Student: The target is a rhodanese-related sulfurtransferase from the Terrabacteria group, or possibly one domain of it.

Target sequence: MSILADIQKWYASNCDGEWEHGFGITINTLDNPGWSVTINLKDTNLEGKNFEPFQNEASEERWIYCSVEENKFRGAGDETKLEEILKVFLDWAFVAKRRLVETARTAH

Starting binder, 86 residues: QLTLRDILIILFKTYPNIPPNAIVPSLKGGEPQVIKFSIGITIIAKSKDEREVIYKGETETATREEFKKELKEVRKEMKEEREKQQ

Predicted starting complex, target first:
Amino acid sequence: MSILADIQKWYASNCDGEWEHGFGITINTLDNPGWSVTINLKDTNLEGKNFEPFQNEASEERWIYCSVEENKFRGAGDETKLEEILKVFLDWAFVAKRRLVETARTAH
Amino acid sequence: QLTLRDILIILFKTYPNIPPNAIVPSLKGGEPQVIKFSIGITIIAKSKDEREVIYKGETETATREEFKKELKEVRKEMKEEREKQQ
């Protein structure tokens, strides 16, 4: 499983000619330094889905914070955290779908 | 009148474990970051050195370094208060 491939799949599955025009995914760098990831959840199957904030601060320089507020996933972290932010989102986004696929696979 | 400290206390009551760097907005390439919290606090990078905190129509400003210092101080004090009450 590739995080890059999975984020691409999720983005593509939500492209309907309208969502990606006004919402979509934004990845920025921060002058903290770090990364910021914003993913609009409006009109997706994640809208209204509960998200437990994900947070860790190993040091002043090593940190991550992910939350869902106002129909947006917002992830931020230090310069080493881009992949982890995306993984946090994808794990949350695919929990029910991933479980169903795993169960079918195991039954064989 | 609410001070910056008062607003940050309100913030850390709701988000007690949020890393301070997740609250410091950036200004990169001339694009200011706006961080909004559902409790009605907005934090804006107005310029390279100016941070603005808005709550219930009141606006507090600080330099980037003053803002970071106040965040660390308030968070530390509130963590110490929680530990005393345990």
């Amino acid at each position: 499983m590739s995080i890059l491939a999975d984020i691409q799949k999720w983005y593509a599955s939500n492209c309907d000619g309208e969502w990606e025009h006004g919402f979509g995914i934004t990845i920025n760098t921060l002058d903290n330094p770090g990364w910021s990831v914003t993913i609009n959840l409006k009109d997706t199957n994640l809208e209204g889905k509960n998200f437990e904030p994900f947070q860790n601060e190993a040091s002043e320089e090593r940190w991550i914070y992910c939350s869902v507020e106002e129909n947006k996933f917002r992830g931020a972290g230090d310069e080493t955290k881009l992949e982890e932010i995306l993984k946090v989102f994808l794990d949350w986004a695919f929990v029910a779908k991933r479980r169903l696929v795993e169960t079918a696979r195991t039954a064989h | 009148q609410l001070t910056l400290r008062d607003i940050l206390i309100i913030l850390f009551k709701t988000y007690p474990n949020i890393p301070p760097n997740a609250i410091v907005p950036s200004l990169k390439g001339g694009e200011p970051q706006v961080i909004k919290f559902s409790i009605g606090i907005t934090i804006i990078a107005k310029s390279k050195d100016e941070r603005e905190v808005i709550y219930k129509g009141e606006t507090e400003t600080a330099t980037r370094e003053e803002f970071k210092k106040e965040l660390k101080e308030v968070r530390k004090e509130m963590k110490e208060e929680r530990e005393k009450q345990q």

Where is the site?

Tutor: It spans target strands carrying T29, L30, E57, W63, Y65 and E69, and loops carrying the acidic D31 and E60 and the polar N32. Every structure and binding effect here comes from a prediction model, not a laboratory test. Each trial is compared with the reference, the best design so far.

Student: The first trial combines R51K and R64F. Binder R51 grazes target D31, while R64, on helix 2, forms a salt bridge with D31 and a hydrogen bond to its backbone. Which way does affinity move?

Tutor: Sharply downward, in the prediction, with no reliable placement of the binder. Phenylalanine cannot replace arginine's charge pairing, a plausible cause, though the two substitutions are not separated.

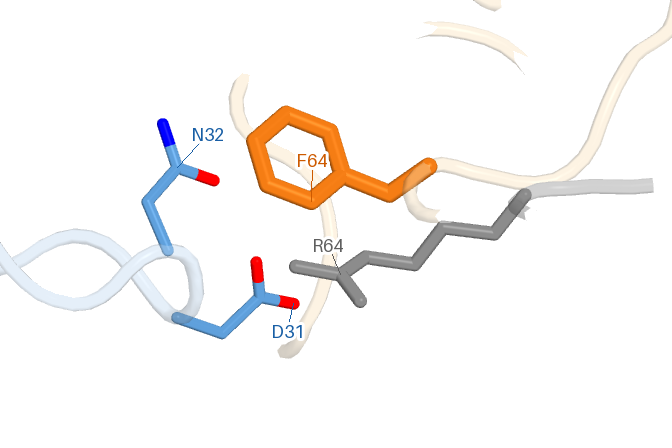
R64F overlaid on the reference pose near target D31 and N32, with the old side chain gray, the new one orange and target residues blue. In every panel, a dashed line is a polar contact in that particular model; the text follows the consensus of the predictions, so the two can differ.

Student: Binder loop residue I18 rests against target Y65, and P19 against E57, W63 and Y65. Is the I18F, P19K variant a stronger binder?

Tutor: No, it is predicted to be much weaker, and its position is uncertain. Both side chains grow, so either might crowd this aromatic patch.

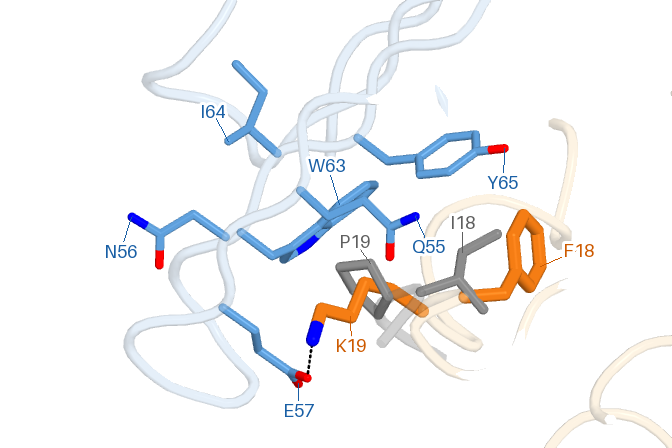
I18F and P19K near target E57, W63 and Y65.

Student: P19L alters that same proline, together with F37L at a binder strand residue that brushes target E69. Does the pair hurt binding?

Tutor: Yes, predicted binding suffers, and no dependable pose emerges. Leucine is nonpolar but lacks proline's backbone-restraining ring. That may matter, although F37L could also contribute.

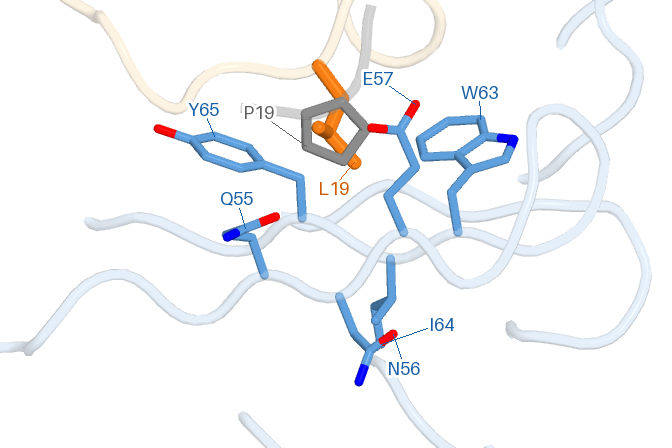
P19L near target E57, W63 and Y65.

Student: Binder L27, in the loop, only skims target D31. Would L27N hurt the grip?

Tutor: Yes, it is expected to weaken it greatly, leaving the binding arrangement unresolved. So faint a contact does not explain this; perhaps leucine supports the loop's shape.

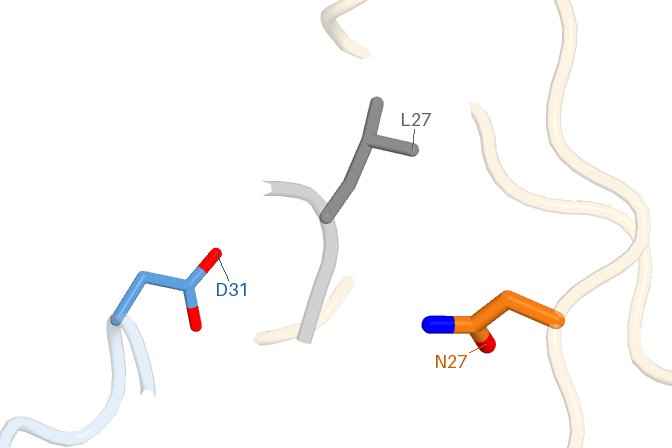
L27N overlaid on the reference pose near target D31.

Student: Binder P20 makes only glancing contact with target E57. Is P20I positive, negative or null for affinity?

Tutor: Positive, the model predicts, so it joins the reference. The I20 backbone hydrogen-bonds to E57, and binder K68 gains a salt bridge with target E60. Proline has no backbone NH to donate, so replacing it may be what permits the new hydrogen bond.

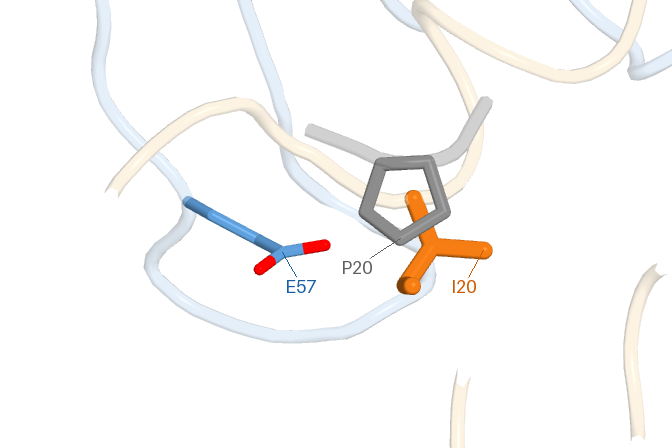
P20I beside target E57.

Student: Binder R75, on helix 2, forms a salt bridge with target E57. Does R75K bring stronger binding?

Tutor: No, computed binding weakens greatly, with no trustworthy pose. Lysine keeps the charge, so arginine's reach or its broad hydrogen-bonding tip may be what counts.

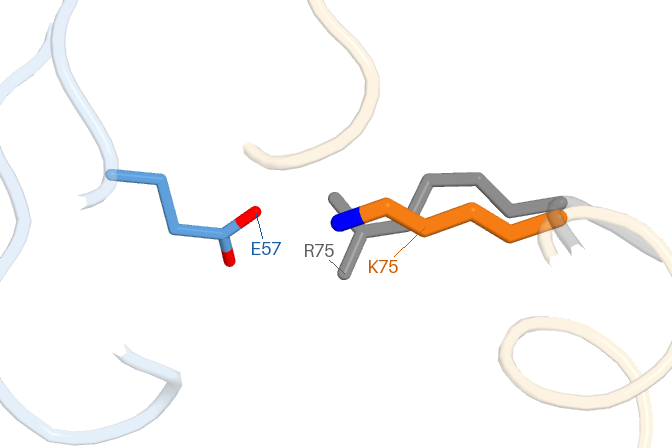
R75K overlaid on the reference pose near target E57.

Student: Binder loop residue P25 has no consistent contact with the target. Where does affinity go with P25Q?

Tutor: Upward, as modelled, and the substitution is carried forward. Q25 lies against target L30, and binder S26 gains a backbone hydrogen bond to target N32. Glutamine probably supplies reach, while losing the ring may let the loop settle closer.

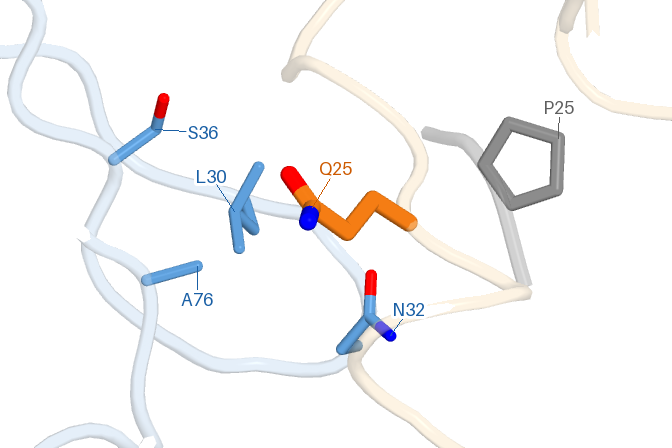
P25Q near target L30, N32, S36 and A76.

Student: P19E changes only the binder proline that sits against target E57, W63 and Y65. Is this variant stronger?

Tutor: No, far weaker by prediction, and the model cannot place it reliably. Position 19 is therefore sensitive on its own. Losing the ring may be the problem, perhaps compounded by negative charge near E57.

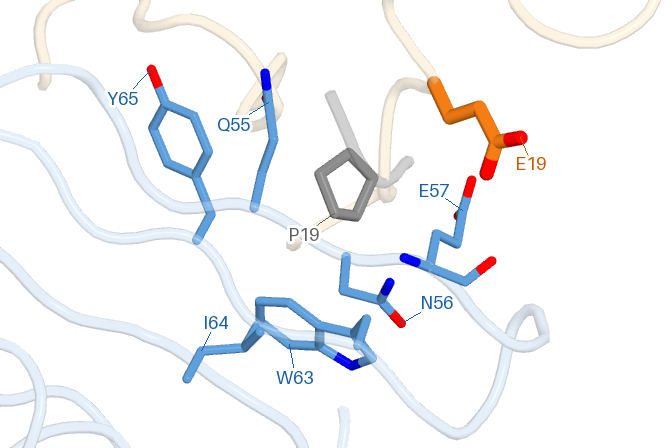
P19E overlaid on the reference pose near target E57, W63 and Y65.

Student: Next is P19H with N21V. Besides P19's contacts, binder N21 leans on target W63 and hydrogen-bonds to N32 and the E60 backbone. Does this hurt binding?

Tutor: Yes, severely in the prediction, and the pose is left in doubt. Valine has no side-chain hydrogen-bonding groups and histidine is bulkier than proline, so either could be responsible.

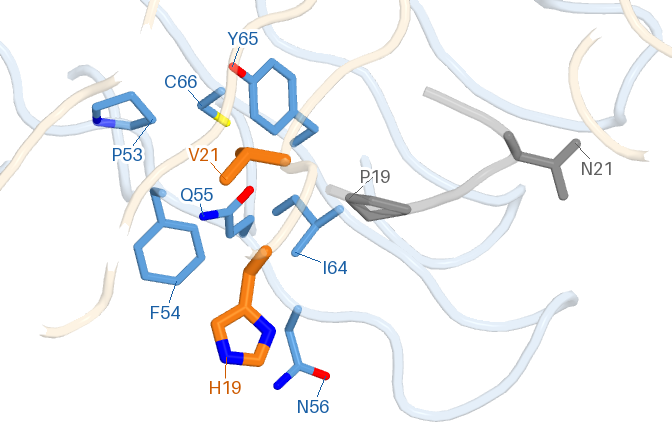
P19H and N21V overlaid on the reference pose, with target Q55, N56, I64 and Y65.

Student: Would P19A, putting a small side chain against target E57, W63 and Y65, hurt the grip?

Tutor: Yes, a large loss is predicted, without a settled pose. Alanine adds neither bulk nor charge, which suggests that proline's own shape and rigidity are needed.

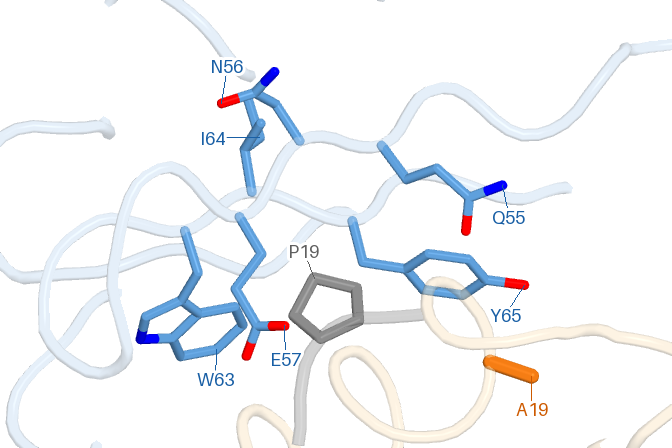
P19A overlaid on the reference pose near target E57, W63 and Y65.

Student: How do you rate Y15W with P19S? Binder Y15 lightly touches target Y65 and E69 in the reference, and P19 has its usual contacts.

Tutor: Strongly negative, by the model's estimate, with no convincing placement. Losing P19 could be enough, so this says little about tryptophan at 15.

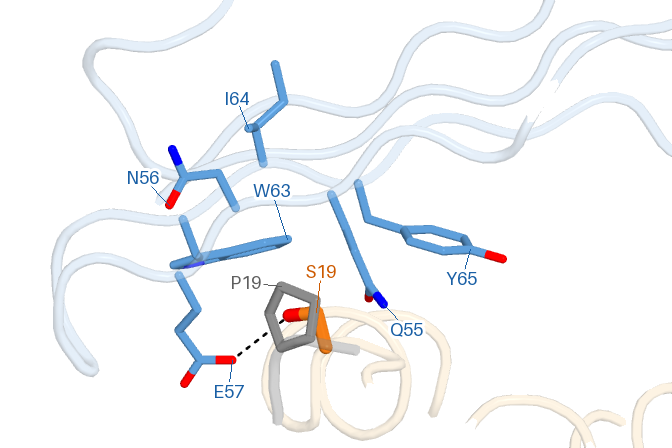
P19S near target E57, W63 and Y65.

Student: Binder K48 brushes target D31, and R75 pairs with E57. Do K48L and R75L together strengthen binding?

Tutor: No, predicted binding weakens. L48 rests on D31, but L75 has no lasting target contact, and binder S26 loses a hydrogen bond to D31. Removing positive charges beside acidic residues is a likely cost, though the shares are unknown.

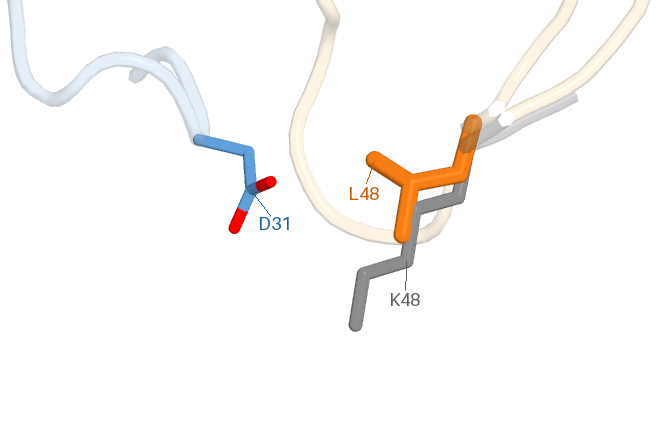
K48L beside target D31.

Student: Which way does affinity move with R75M alone, at the binder arginine that pairs with target E57?

Tutor: Downward, in the model. M75 makes no sustained contact, and hydrogen bonds disappear from binder I20 to E57 and from N21 and V24 to target N32. Arginine may thus steady the loop as well. The contacts do not explain why lysine fares worse still.

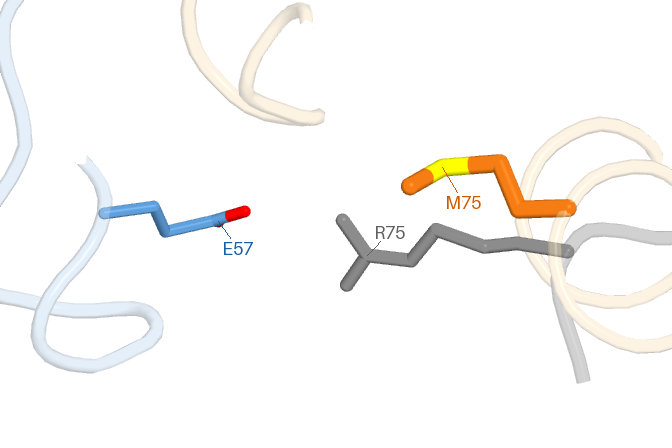
R75M near target E57.

Student: Binder loop residue S38 now just grazes target E69. Is the S38D variant stronger?

Tutor: No, it is predicted to be about equivalent, and the reference stays. D38 has no persistent target contact, so this position seems peripheral.

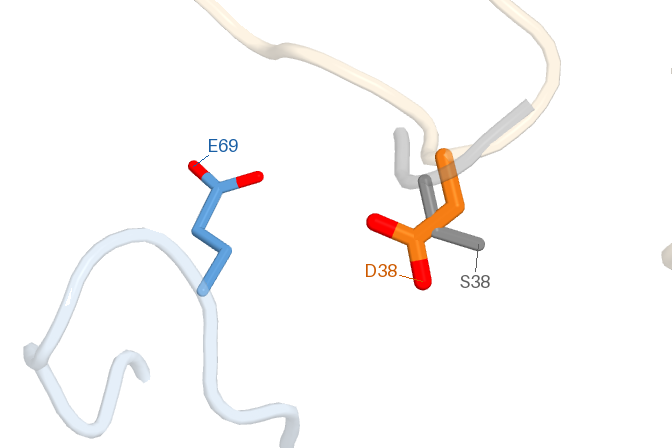
S38D near target E69.

Student: Binder K28 shares a backbone-to-backbone hydrogen bond with target T29, and strand residue Q33 skims L30 and S36. Does K28D with Q33F hurt binding?

Tutor: No, the pair is predicted to help, and both enter the reference. D28 keeps the backbone bond, nestles against T29, and adds hydrogen bonds to T29 and the D31 backbone. F33 only brushes S36. Binder K48 settles against D31, while S26 loses a hydrogen bond to it. The new bonds may outweigh repulsion between D28 and target D31, but neither substitution is tested alone.

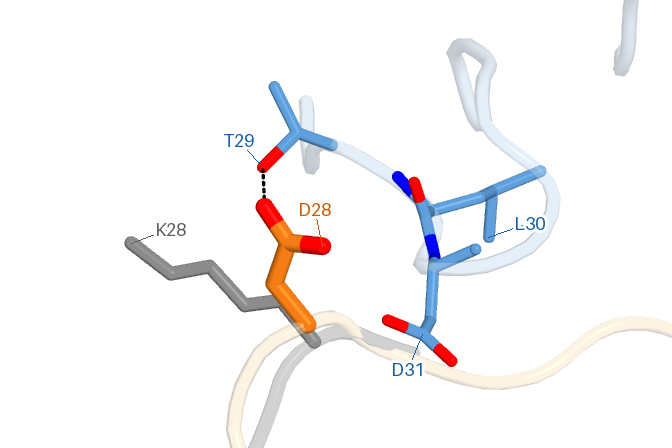
K28D near target T29, L30 and D31.

Student: Binder V24 hydrogen-bonds through its backbone to target N32. Would V24S hurt the grip?

Tutor: Yes, it is expected to weaken binding greatly, and no clear pose results. Serine could make the same backbone bond, so the contact is no explanation. Valine's branched side chain may hold the loop in shape.

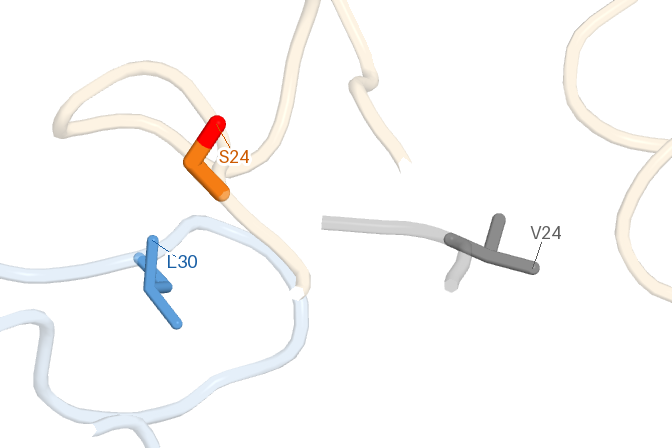
V24S overlaid on the reference pose near target L30.

Student: Binder R64 now has its salt bridge with target D31 and a hydrogen bond to N32. Is R64Y positive, negative or null?

Tutor: Strongly negative, according to the prediction. Y64 keeps no stable target contact. Like phenylalanine, tyrosine lacks the positive charge that presumably suits D31.

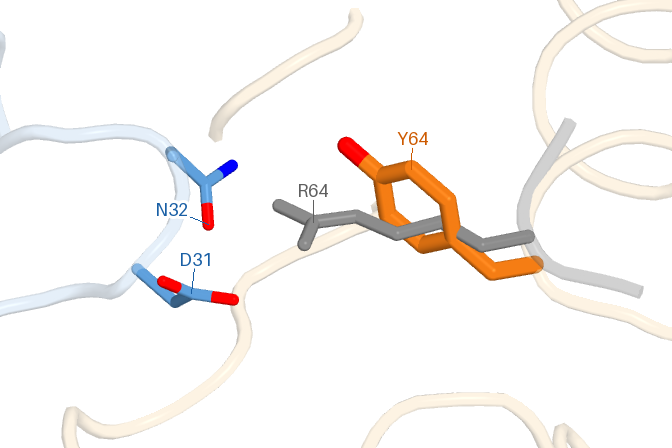
R64Y near target D31 and N32.

Student: Binder A22 sits against target W63 and Y65. Does A22F bring stronger binding?

Tutor: No, modelled binding weakens a great deal. F22 contacts Y65 and A76 but no longer W63, and binder K48 loses its packing against D31. The ring is probably too large for alanine's niche.

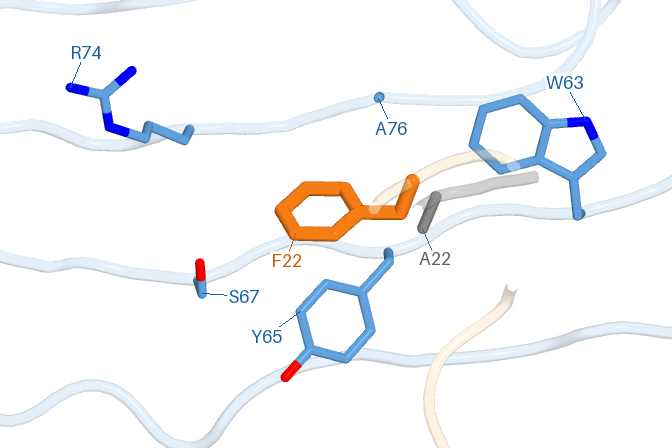
A22F among target W63, Y65, S67, R74 and A76.

Student: Binder N21 touches target W63 and hydrogen-bonds to N32 and the E60 backbone. What does N21L do to affinity?

Tutor: It falls steeply in the prediction, with no credible pose. Leucine is similar in size but, like valine, lacks the amide, suggesting that those polar bonds matter.

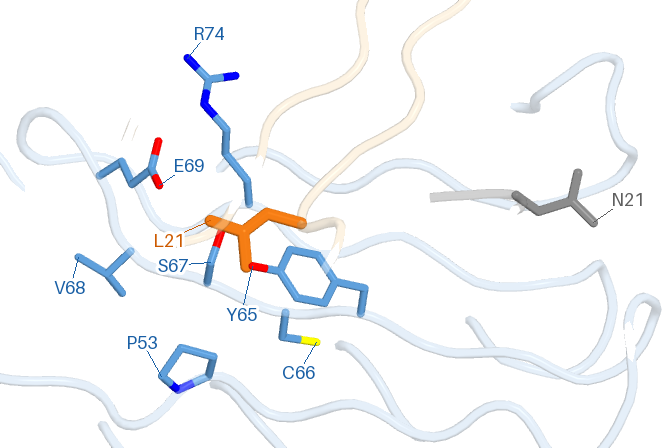
N21L overlaid on the reference pose, with target Y65, S67, E69 and R74.

Student: Which design is best overall?

Tutor: The one carrying P20I, P25Q, K28D and Q33F. It is predicted to bind far better than the start, with a confidently modelled interface.

Final sequence: QLTLRDILIILFKTYPNIPINAIVQSLDGGEPFVIKFSIGITIIAKSKDEREVIYKGETETATREEFKKELKEVRKEMKEEREKQQ

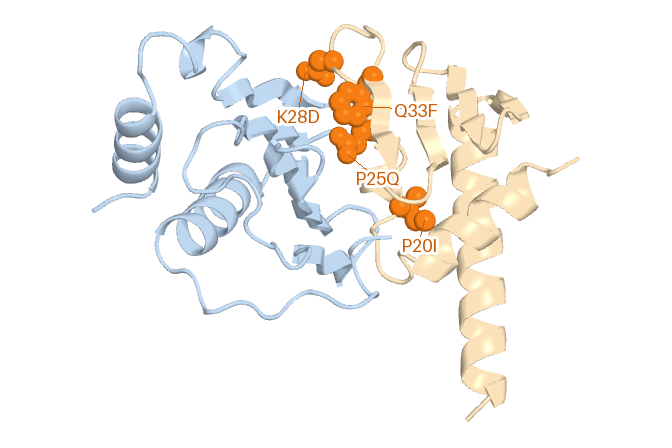
The final complex, with the target pale blue, the binder pale orange and side chains that differ from the start as orange spheres.

Student: What does this target want from a binder?

Tutor: The predictions favor a closely fitted loop at binder positions 18 to 28. Against target W63 and Y65, they favor proline at 19 and a small residue at 22, alongside I18. Asparagine at 21 links target N32 and E60, while V24 and L27 appear to support the loop. Isoleucine at 20 and glutamine at 25 are preferred to proline, with added backbone hydrogen bonds. Aspartate at 28 bonds to target T29 and D31, though its benefit is seen only together with F33.

Around the loop, the predictions favor positive side chains facing the target's acids, especially arginine at 64 for D31 and at 75 for E57. Binder K48 also pairs with D31, and K68 and K72 with E60, though their individual worth is untested. The predictions argue against replacing P19, making 21 nonpolar, enlarging 22, putting small polar residues at 24 or 27, or giving up either arginine, even for lysine at 75.